Nanobody variants against the DUF2188 domain-containing protein

The target is the DUF2188 domain-containing protein.

Target sequence: MPKGIVLLATPEGWRHSVLTEDGGMHCGRLTDVSVNADPAEARAAAAATVAELAHDFHETRVDVTWNPPREPGSWTAQVTVAASSPNTFP

Starting nanobody, numbered sequentially along the chain: EVQLVESGGGLVQPGRSLTLSCAASGFTVSTYVMGWYRQAPGKQRELVAAIGRQWDMLVDSVKGRFTISRDNAKNSIYLQMNSLRPEDTALYYCAAGKRLRRDMDYWGQGTQVTVSS

Structure prediction before any mutation:
Amino acid sequence: MPKGIVLLATPEGWRHSVLTEDGGMHCGRLTDVSVNADPAEARAAAAATVAELAHDFHETRVDVTWNPPREPGSWTAQVTVAASSPNTFP
Amino acid sequence: EVQLVESGGGLVQPGRSLTLSCAASGFTVSTYVMGWYRQAPGKQRELVAAIGRQWDMLVDSVKGRFTISRDNAKNSIYLQMNSLRPEDTALYYCAAGKRLRRDMDYWGQGTQVTVSS
């Protein structure tokens, strides 16, 4: 189950790492995001990938919350289990 | 008819490399999520690497050593395995589906990789 994201801008493109609750990490690339893309676009793509993984592989809905940036070219996010519906809080 | 055919397995010494190939028919690989899974004796089948339309992913135990790629002209995916270790010994399966899941829609027969002195 995903619990965190690390997103890195590199000269070859955008790389992501997905931290899992069992202490593991899956690493990969965002292959459809330009190396010159706005970081907000890359963060949205990384969050979408993780949300899809949680839904399809773990049958779980998640929220992705990005931490304030600490270093240029590096972003981290927390992944938490979502409420049963996005509109649960009228 | 969907078919997935793996090839490239074999017996190699530790530290050597192998390239696994998975040729697909009955669908276009670029429109599916494709994955490599492996099953070592006495263990559950586990994800090794996956490639989707907009992303790829490798599990922690193989990062930096393995690479997944797709060749749309050959309708195939590949797993480049470098710096092989005895713990990489397993039956390697190619799998395909619309989403990455433990129970993918289509599976190959598997190709054996054995890493031993």
């Amino acid at each position: 189950m995903p619990k965190g994201i690390v997103l890195l801008a590199t000269p070859e493109g955008w790389r992501h790492s997905v931290l899992t609750e069992d202490g593991g990490m899956h690493c990969g690339r965002l292959t459809d995001v330009s190396v010159n893309a706005d970081p907000a676009e890359a963060r949205a793509a990384a969050a979408a990938t993780v949300a899809e993984l949680a839904h399809d592989f773990h049958e779980t809905r998640v929220d992705v919350t990005w931490n304030p940036p600490r270093e240029p070219g590096s972003w981290t996010a927390q992944v938490t289990v979502a409420a049963s519906s996005p509109n649960t809080f009228p | 008819e969907v078919q997935l055919v793996e090839s490239g397995g074999g017996l190699v010494q530790p530290g050597r490399s192998l390239t696994l190939s998975c040729a697909a028919s009955g669908f276009t690989v670029s429109t599916y999520v494709m994955g490599w899974y492996r099953q070592a004796p006495g263990k559950q089948r586990e994800l090794v690497a996956a490639i989707g339309r907009q992303w790829d992913m490798l599990v922690d135990s193989v990062k930096g050593r393995f690479t997944i790629s797709r060749d749309n002209a050959k309708n195939s995916i590949y797993l480049q395995m470098n710096s092989l270790r005895p713990e990489d010994t397993a039956l390697y399966y190619c799998a395909a589906g619309k989403r990455l899941r433990r129970d993918m829609d289509y599976w190959g027969q598997g190709t054996q990789v054995t890493v031993s002195s």

All structures and binding outcomes here come from computed predictions of the interface, not from measurement.

Trial 1 introduces D56N in the binder's CDR2, and the variant ranks lower than the starting design, which serves as the initial reference. The mutation removes a negative charge while keeping the side chain's size. Neither design can be placed reliably on the target, so no contact explains the difference.

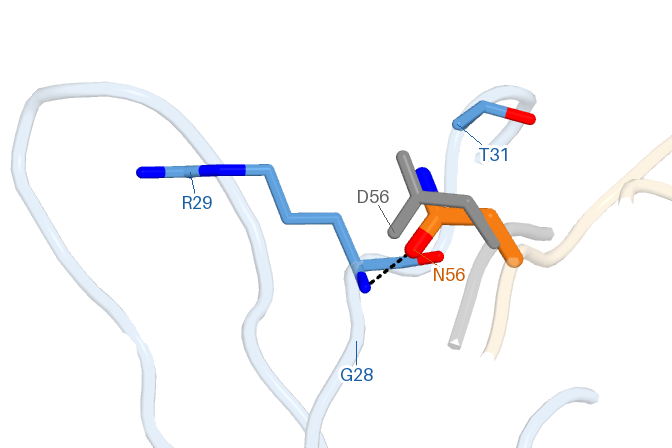
Binder mutation D56N with target G28, R29 and T31; close-ups show the old side chain in gray, the new one in orange and target residues in blue. Only one of the repeated predictions is pictured each time, with dashes for its possible hydrogen bonds; the discussion ignores those that don't recur across predictions.

In trial 2, R99Y in the binder's CDR3 is disfavored by the calculation. A neutral aromatic ring replaces a flexible, positively charged side chain, but the binding geometry is uncertain with either, leaving the cause open.

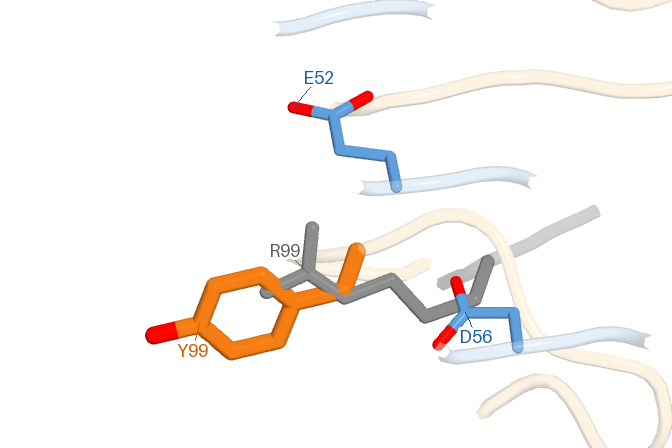
Binder mutation R99Y with target E52 and D56.

Trial 3 tests D56Q, which is predicted to be harmful. Glutamine is neutral and longer than aspartate. No dependable contacts are available, though the results for both amides hint that charge matters at binder position 56.

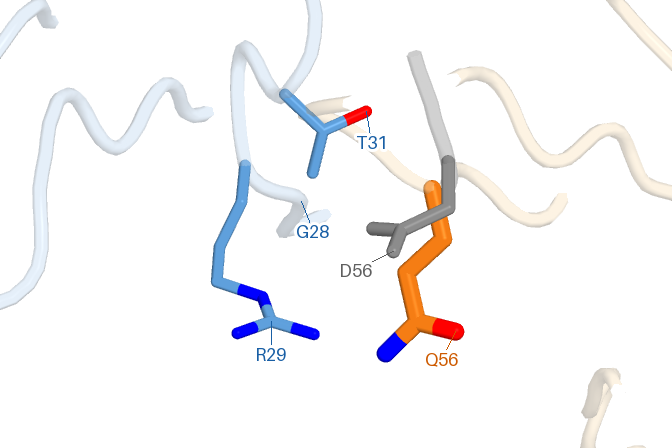
Binder mutation D56Q with target G28, R29 and T31.

With M57Y in CDR2, trial 4 ranks lower than the reference. Tyrosine is bulkier and more rigid than methionine and may fit less easily, but both modelled complexes are too uncertain to show this.

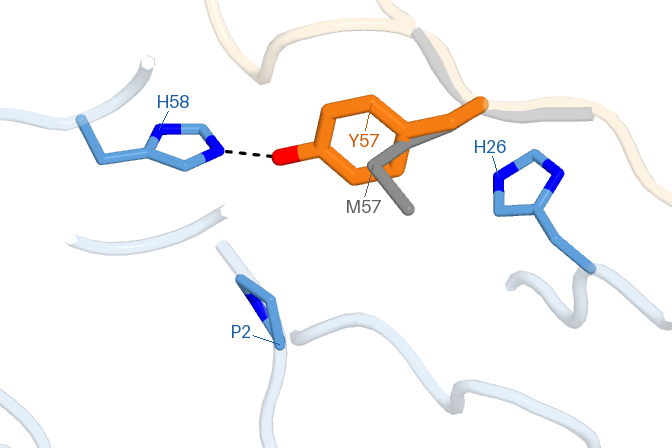
Binder mutation M57Y with target P2, H26 and H58, the old binder laid onto the new pose.

Trial 5 makes D56S, and the variant is predicted to bind more weakly. A small hydroxyl side chain thus also fails to stand in for the binder's carboxylate. The docking remains unresolved, and the starting design is still the reference.

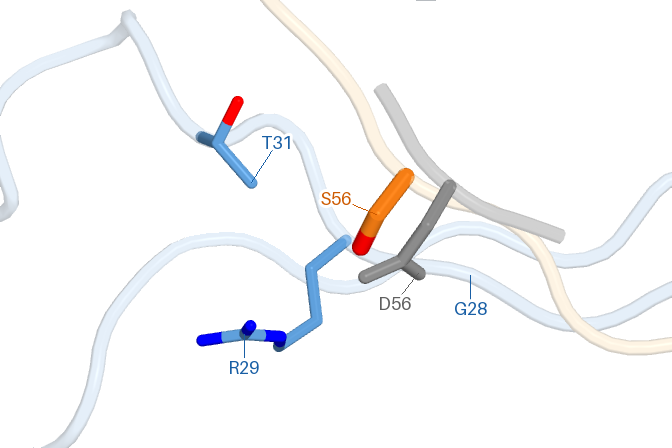
Binder mutation D56S with target G28, R29 and T31.

In trial 6, M57L greatly improves the modelled interface. The previously uncertain complex now has a well-defined arrangement, with binder L57 resting against target strand residues H26 and C27. Leucine's compact, branched hydrocarbon probably fits here better than flexible methionine or bulky tyrosine. The variant becomes the reference.

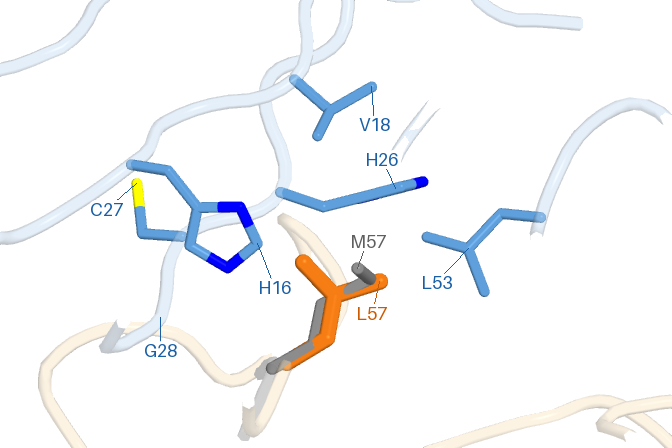
Binder mutation M57L with target H16, V18, H26, C27, G28 and L53.

Trial 7 changes the next CDR2 residue with L58F and ranks lower. The main-chain hydrogen bond from binder position 58 to target C27 survives. However, binder L57 loses contact with target C27, and the backbone of binder D60 loses its hydrogen bond to target H26. The larger ring may disturb its neighbors without adding an interaction of its own.

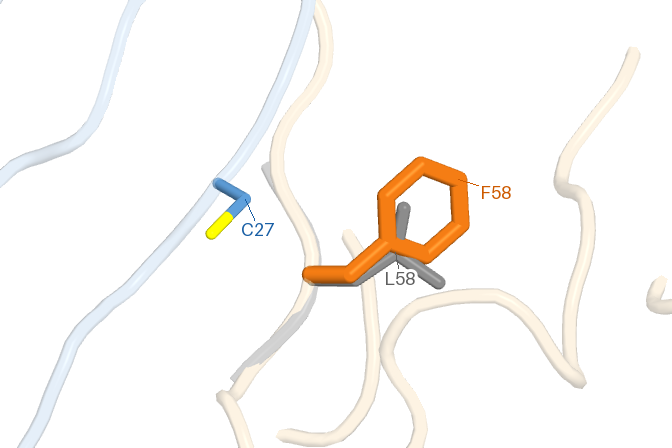
Binder mutation L58F with target C27.

Trial 8 applies D56S again, now alongside M57L, and the modelled interface deteriorates sharply. In the reference, binder D56 hydrogen-bonds through its backbone to target H16 and the main chain of target R29. Its side chain lies against that arginine, bonds to its backbone and forms a salt bridge with it. The serine variant has no reliable placement. A need for the carboxylate would explain why asparagine, glutamine and serine all fall short.

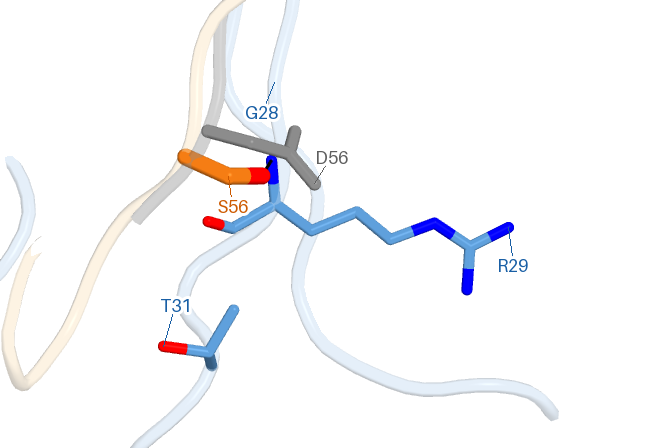
Binder mutation D56S with target G28, R29 and T31.

In trial 9, R101K in CDR3 is strongly disfavored. Binder R101 forms a salt bridge with target loop residue E59, whereas the lysine variant cannot be docked with confidence. Since the charge is retained, arginine's reach or its broad hydrogen-bonding group probably matters.

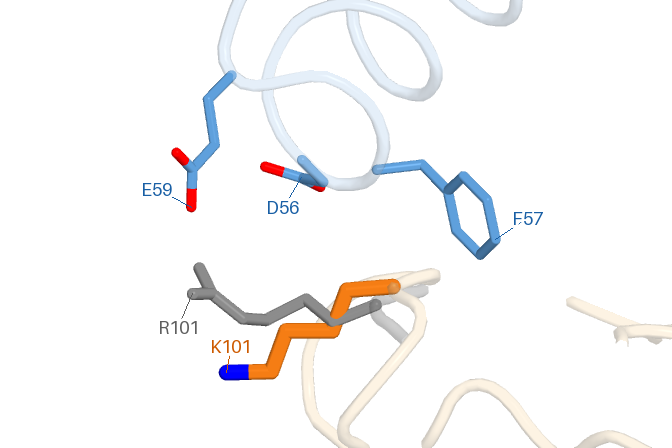
Binder mutation R101K with target D56, F57 and E59, the variant laid onto the earlier design's pose.

Trial 10 introduces L58E, which ranks far higher and joins M57L in the reference. Binder E58 keeps the main-chain bond to target C27 and gains no partner itself. Elsewhere, binder W55 gains a hydrogen bond to target E52, and binder L57 trades target C27 for L53 on the helix. Binder V59 and D60 lose their respective packing and backbone hydrogen bond with target H26. A polar residue may suit position 58 better than leucine or phenylalanine and let CDR2 settle toward the helix, although the contacts do not establish this.

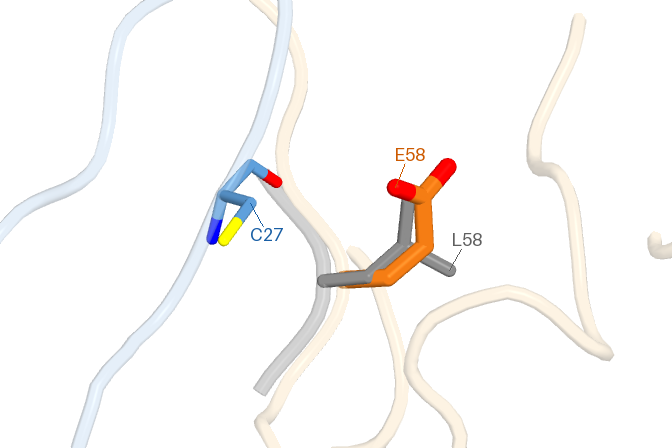
Binder mutation L58E with target C27.

The R101S variant of trial 11 is predicted to bind far more weakly. Serine has neither the length nor the charge to reproduce the salt bridge from binder R101 to target E59, and the complex becomes ill-defined. Together with the lysine result, this suggests a specific preference for arginine.

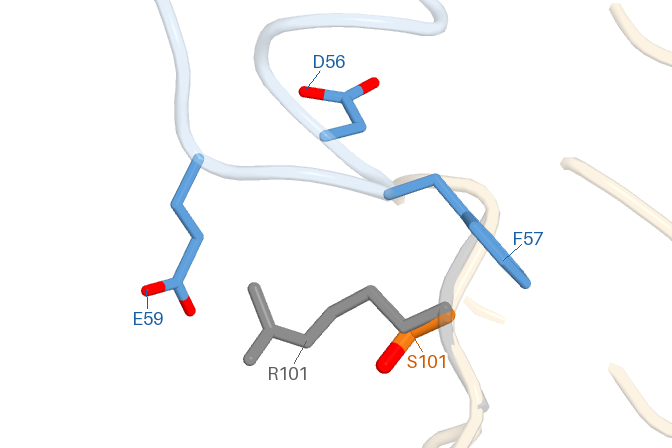
Binder mutation R101S with target D56, F57 and E59, the variant laid onto the earlier design's pose.

Trial 12 tests W55S in CDR2, a mutation predicted to be very harmful. Binder W55 lies across target helix residues T49, E52 and L53 and hydrogen-bonds to E52, while its backbone bonds to target T31. With serine, no trustworthy binding mode emerges, probably because so small a side chain leaves this helix surface uncovered.

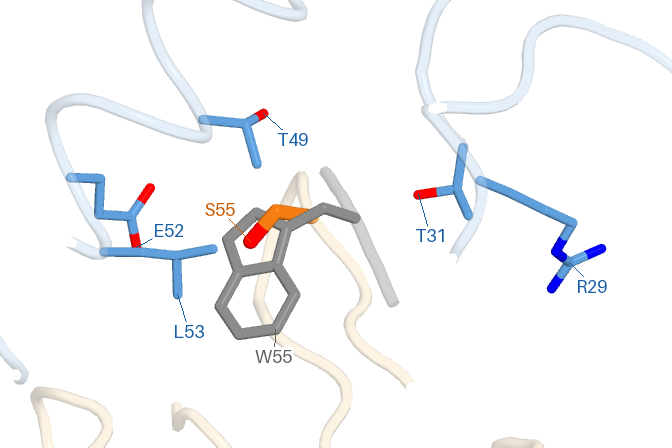
Binder mutation W55S with target R29, T31, T49, E52 and L53, the variant laid onto the earlier design's pose.

In trial 13, the CDR2 mutation G52K gives a variant predicted to bind much more tightly. Glycine makes no consistent target contact, whereas binder K52 lies along target E52 and forms a salt bridge with it. Binder R53 also gains a salt bridge to target D32 and a backbone hydrogen bond to target T31, and binder V59 regains target H26. Better pairing with the target's acidic residues seems to outweigh the loss of the hydrogen bond from binder Q54 to target D32 and the contact between binder L100 and target L53. G52K is carried into the reference.

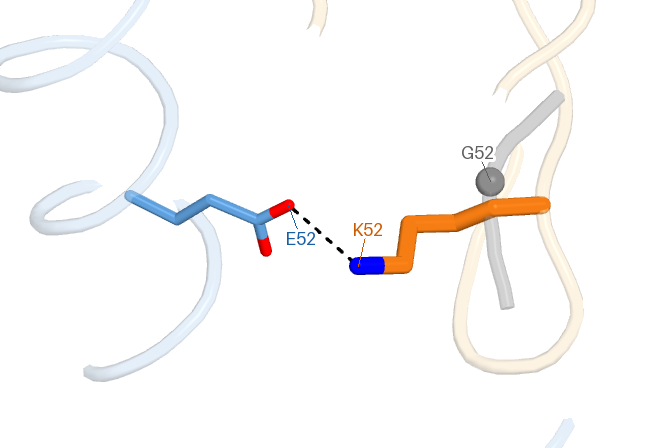
Binder mutation G52K with target E52.

Trial 14 makes W55N and ranks far lower. Asparagine can donate a hydrogen bond, as binder W55 does to target E52, but lacks the broad ring that covers target T49, E52 and L53. The binder's position becomes uncertain, suggesting that polarity alone is insufficient.

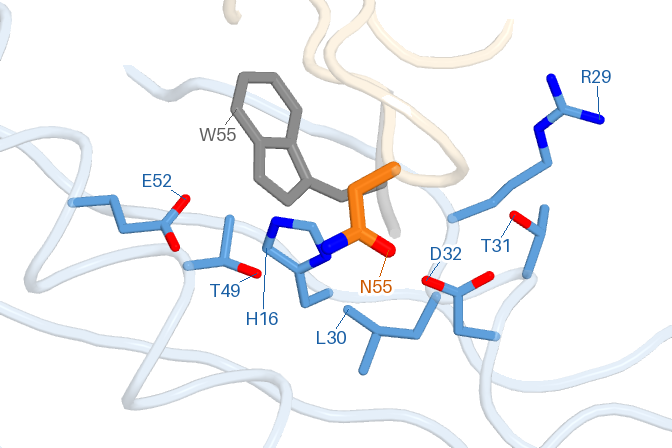
Binder mutation W55N with target H16, R29, L30, T31, D32, T49 and E52.

With R99P in trial 15, the modelled interface deteriorates severely. Binder R99 rests against D56 of the target helix, and the proline variant has no dependable docking geometry. Proline may distort CDR3, but tyrosine is also disfavored in the starting design, so a long, positive side chain near this acidic residue may be what counts.

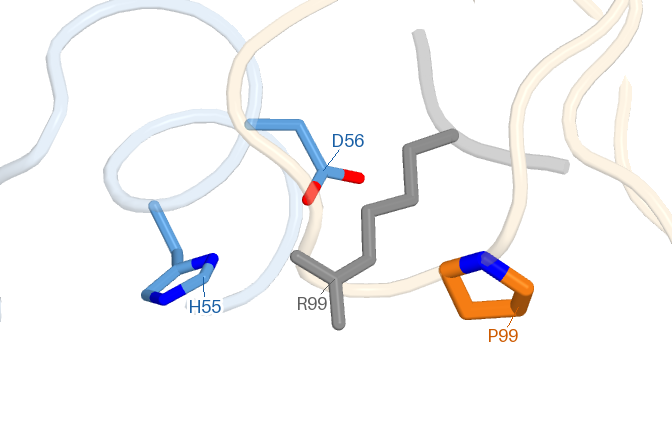
Binder mutation R99P with target H55 and D56.

Trial 16 introduces W55H, which the calculation strongly disfavors. Histidine keeps an aromatic ring and a possible donor for target E52, yet the defined contacts of binder W55 give way to an uncertain complex. All three replacements point to a need for tryptophan's larger surface against the helix.

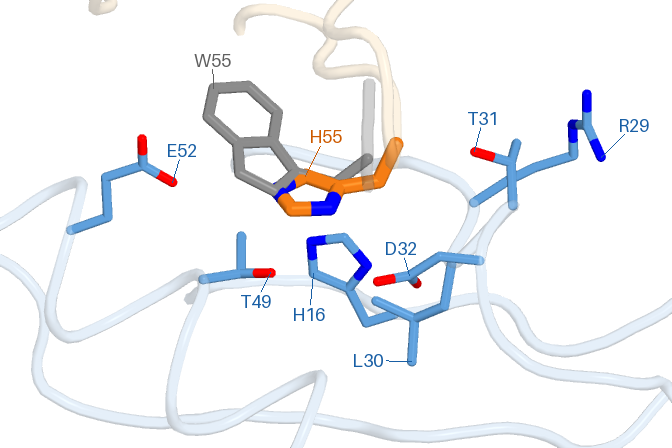
Binder mutation W55H with target H16, R29, L30, T31, D32, T49 and E52.

In trial 17, V59A in CDR2 is predicted to be harmless, ranking about level with the reference. Binder V59 sits against target H26, while alanine only grazes target M25 and H26. Binder L57 picks up contacts with target H26 and C27, which may compensate. The reference keeps valine.

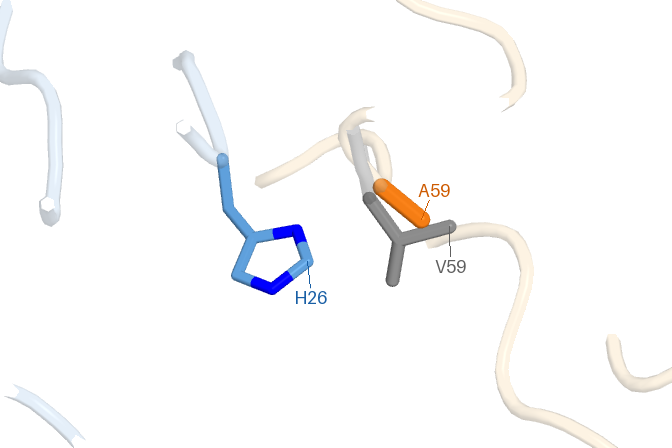
Binder mutation V59A with target H26.

Trial 18 tests Q54M in CDR2, and the variant ranks far lower. Like glutamine, methionine hydrogen-bonds through its backbone to target T31 and touches target D32, so the contacts do not explain the drop. A polar amide may suit this acidic loop better than a hydrophobic side chain does.

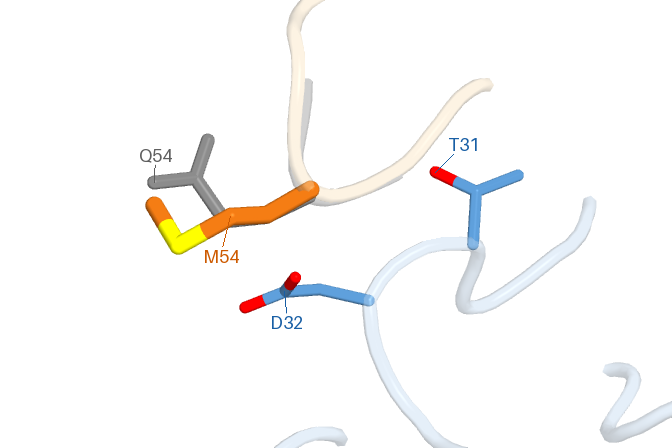
Binder mutation Q54M with target T31 and D32.

In trial 19, R53G in CDR2 is predicted to be very harmful. The backbone hydrogen bond to target T31 persists, but the salt bridge to target D32 disappears. Binder framework residue K63 also loses contact with target C27, while binder L57 gains target H26. The missing charge pair is a likely cause, perhaps compounded by glycine's flexibility.

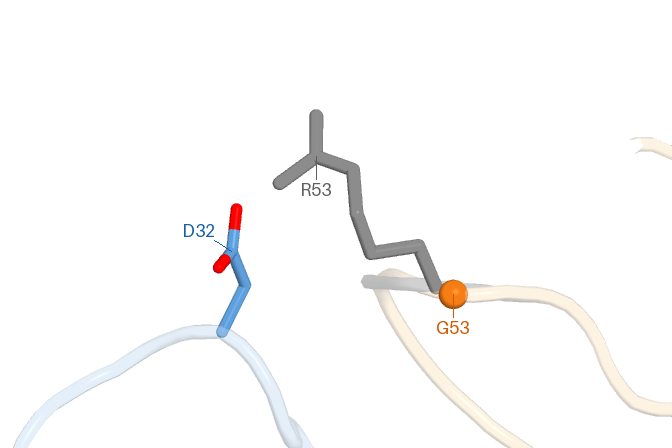
Binder mutation R53G with target D32.

The best design of the series is G52K/M57L/L58E, from trial 13. It ranks far higher than the starting design and has a confidently predicted interface.

Final sequence: EVQLVESGGGLVQPGRSLTLSCAASGFTVSTYVMGWYRQAPGKQRELVAAIKRQWDLEVDSVKGRFTISRDNAKNSIYLQMNSLRPEDTALYYCAAGKRLRRDMDYWGQGTQVTVSS

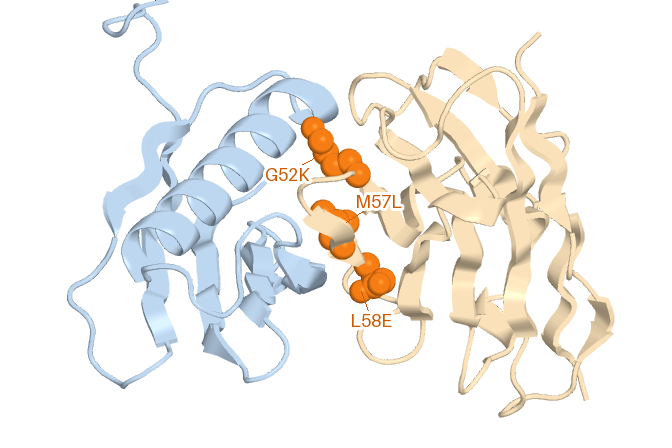
The whole final complex, with the target in pale blue, the binder in pale orange and the side chains of G52K/M57L/L58E as orange spheres.

The predictions favor a binder whose CDR2 backbone pairs with target C27, R29 and T31 while its side chains match the surrounding charges. Binder K52 and R53 supply positive partners for target E52 and D32, and binder D56 supplies a negative partner for target R29. Against the target helix, the calculation prefers tryptophan at binder position 55 and leucine at 57. It also prefers polar glutamine at 54 and glutamate at 58 to the hydrophobic alternatives tried, while position 59 tolerates alanine.

In CDR3, arginine is favored at 99 and 101, although the salt bridge from binder R101 to target E59 is not among the final model's contacts. Binder L47, L100 and R102 gather around target F57, and binder D60 and K63 meet the target strand, but these positions are untested. The predictions argue against shrinking binder W55, neutralizing binder D56, placing aromatic rings at binder positions 57 or 58, or giving up the binder's arginines at 53, 99 and 101.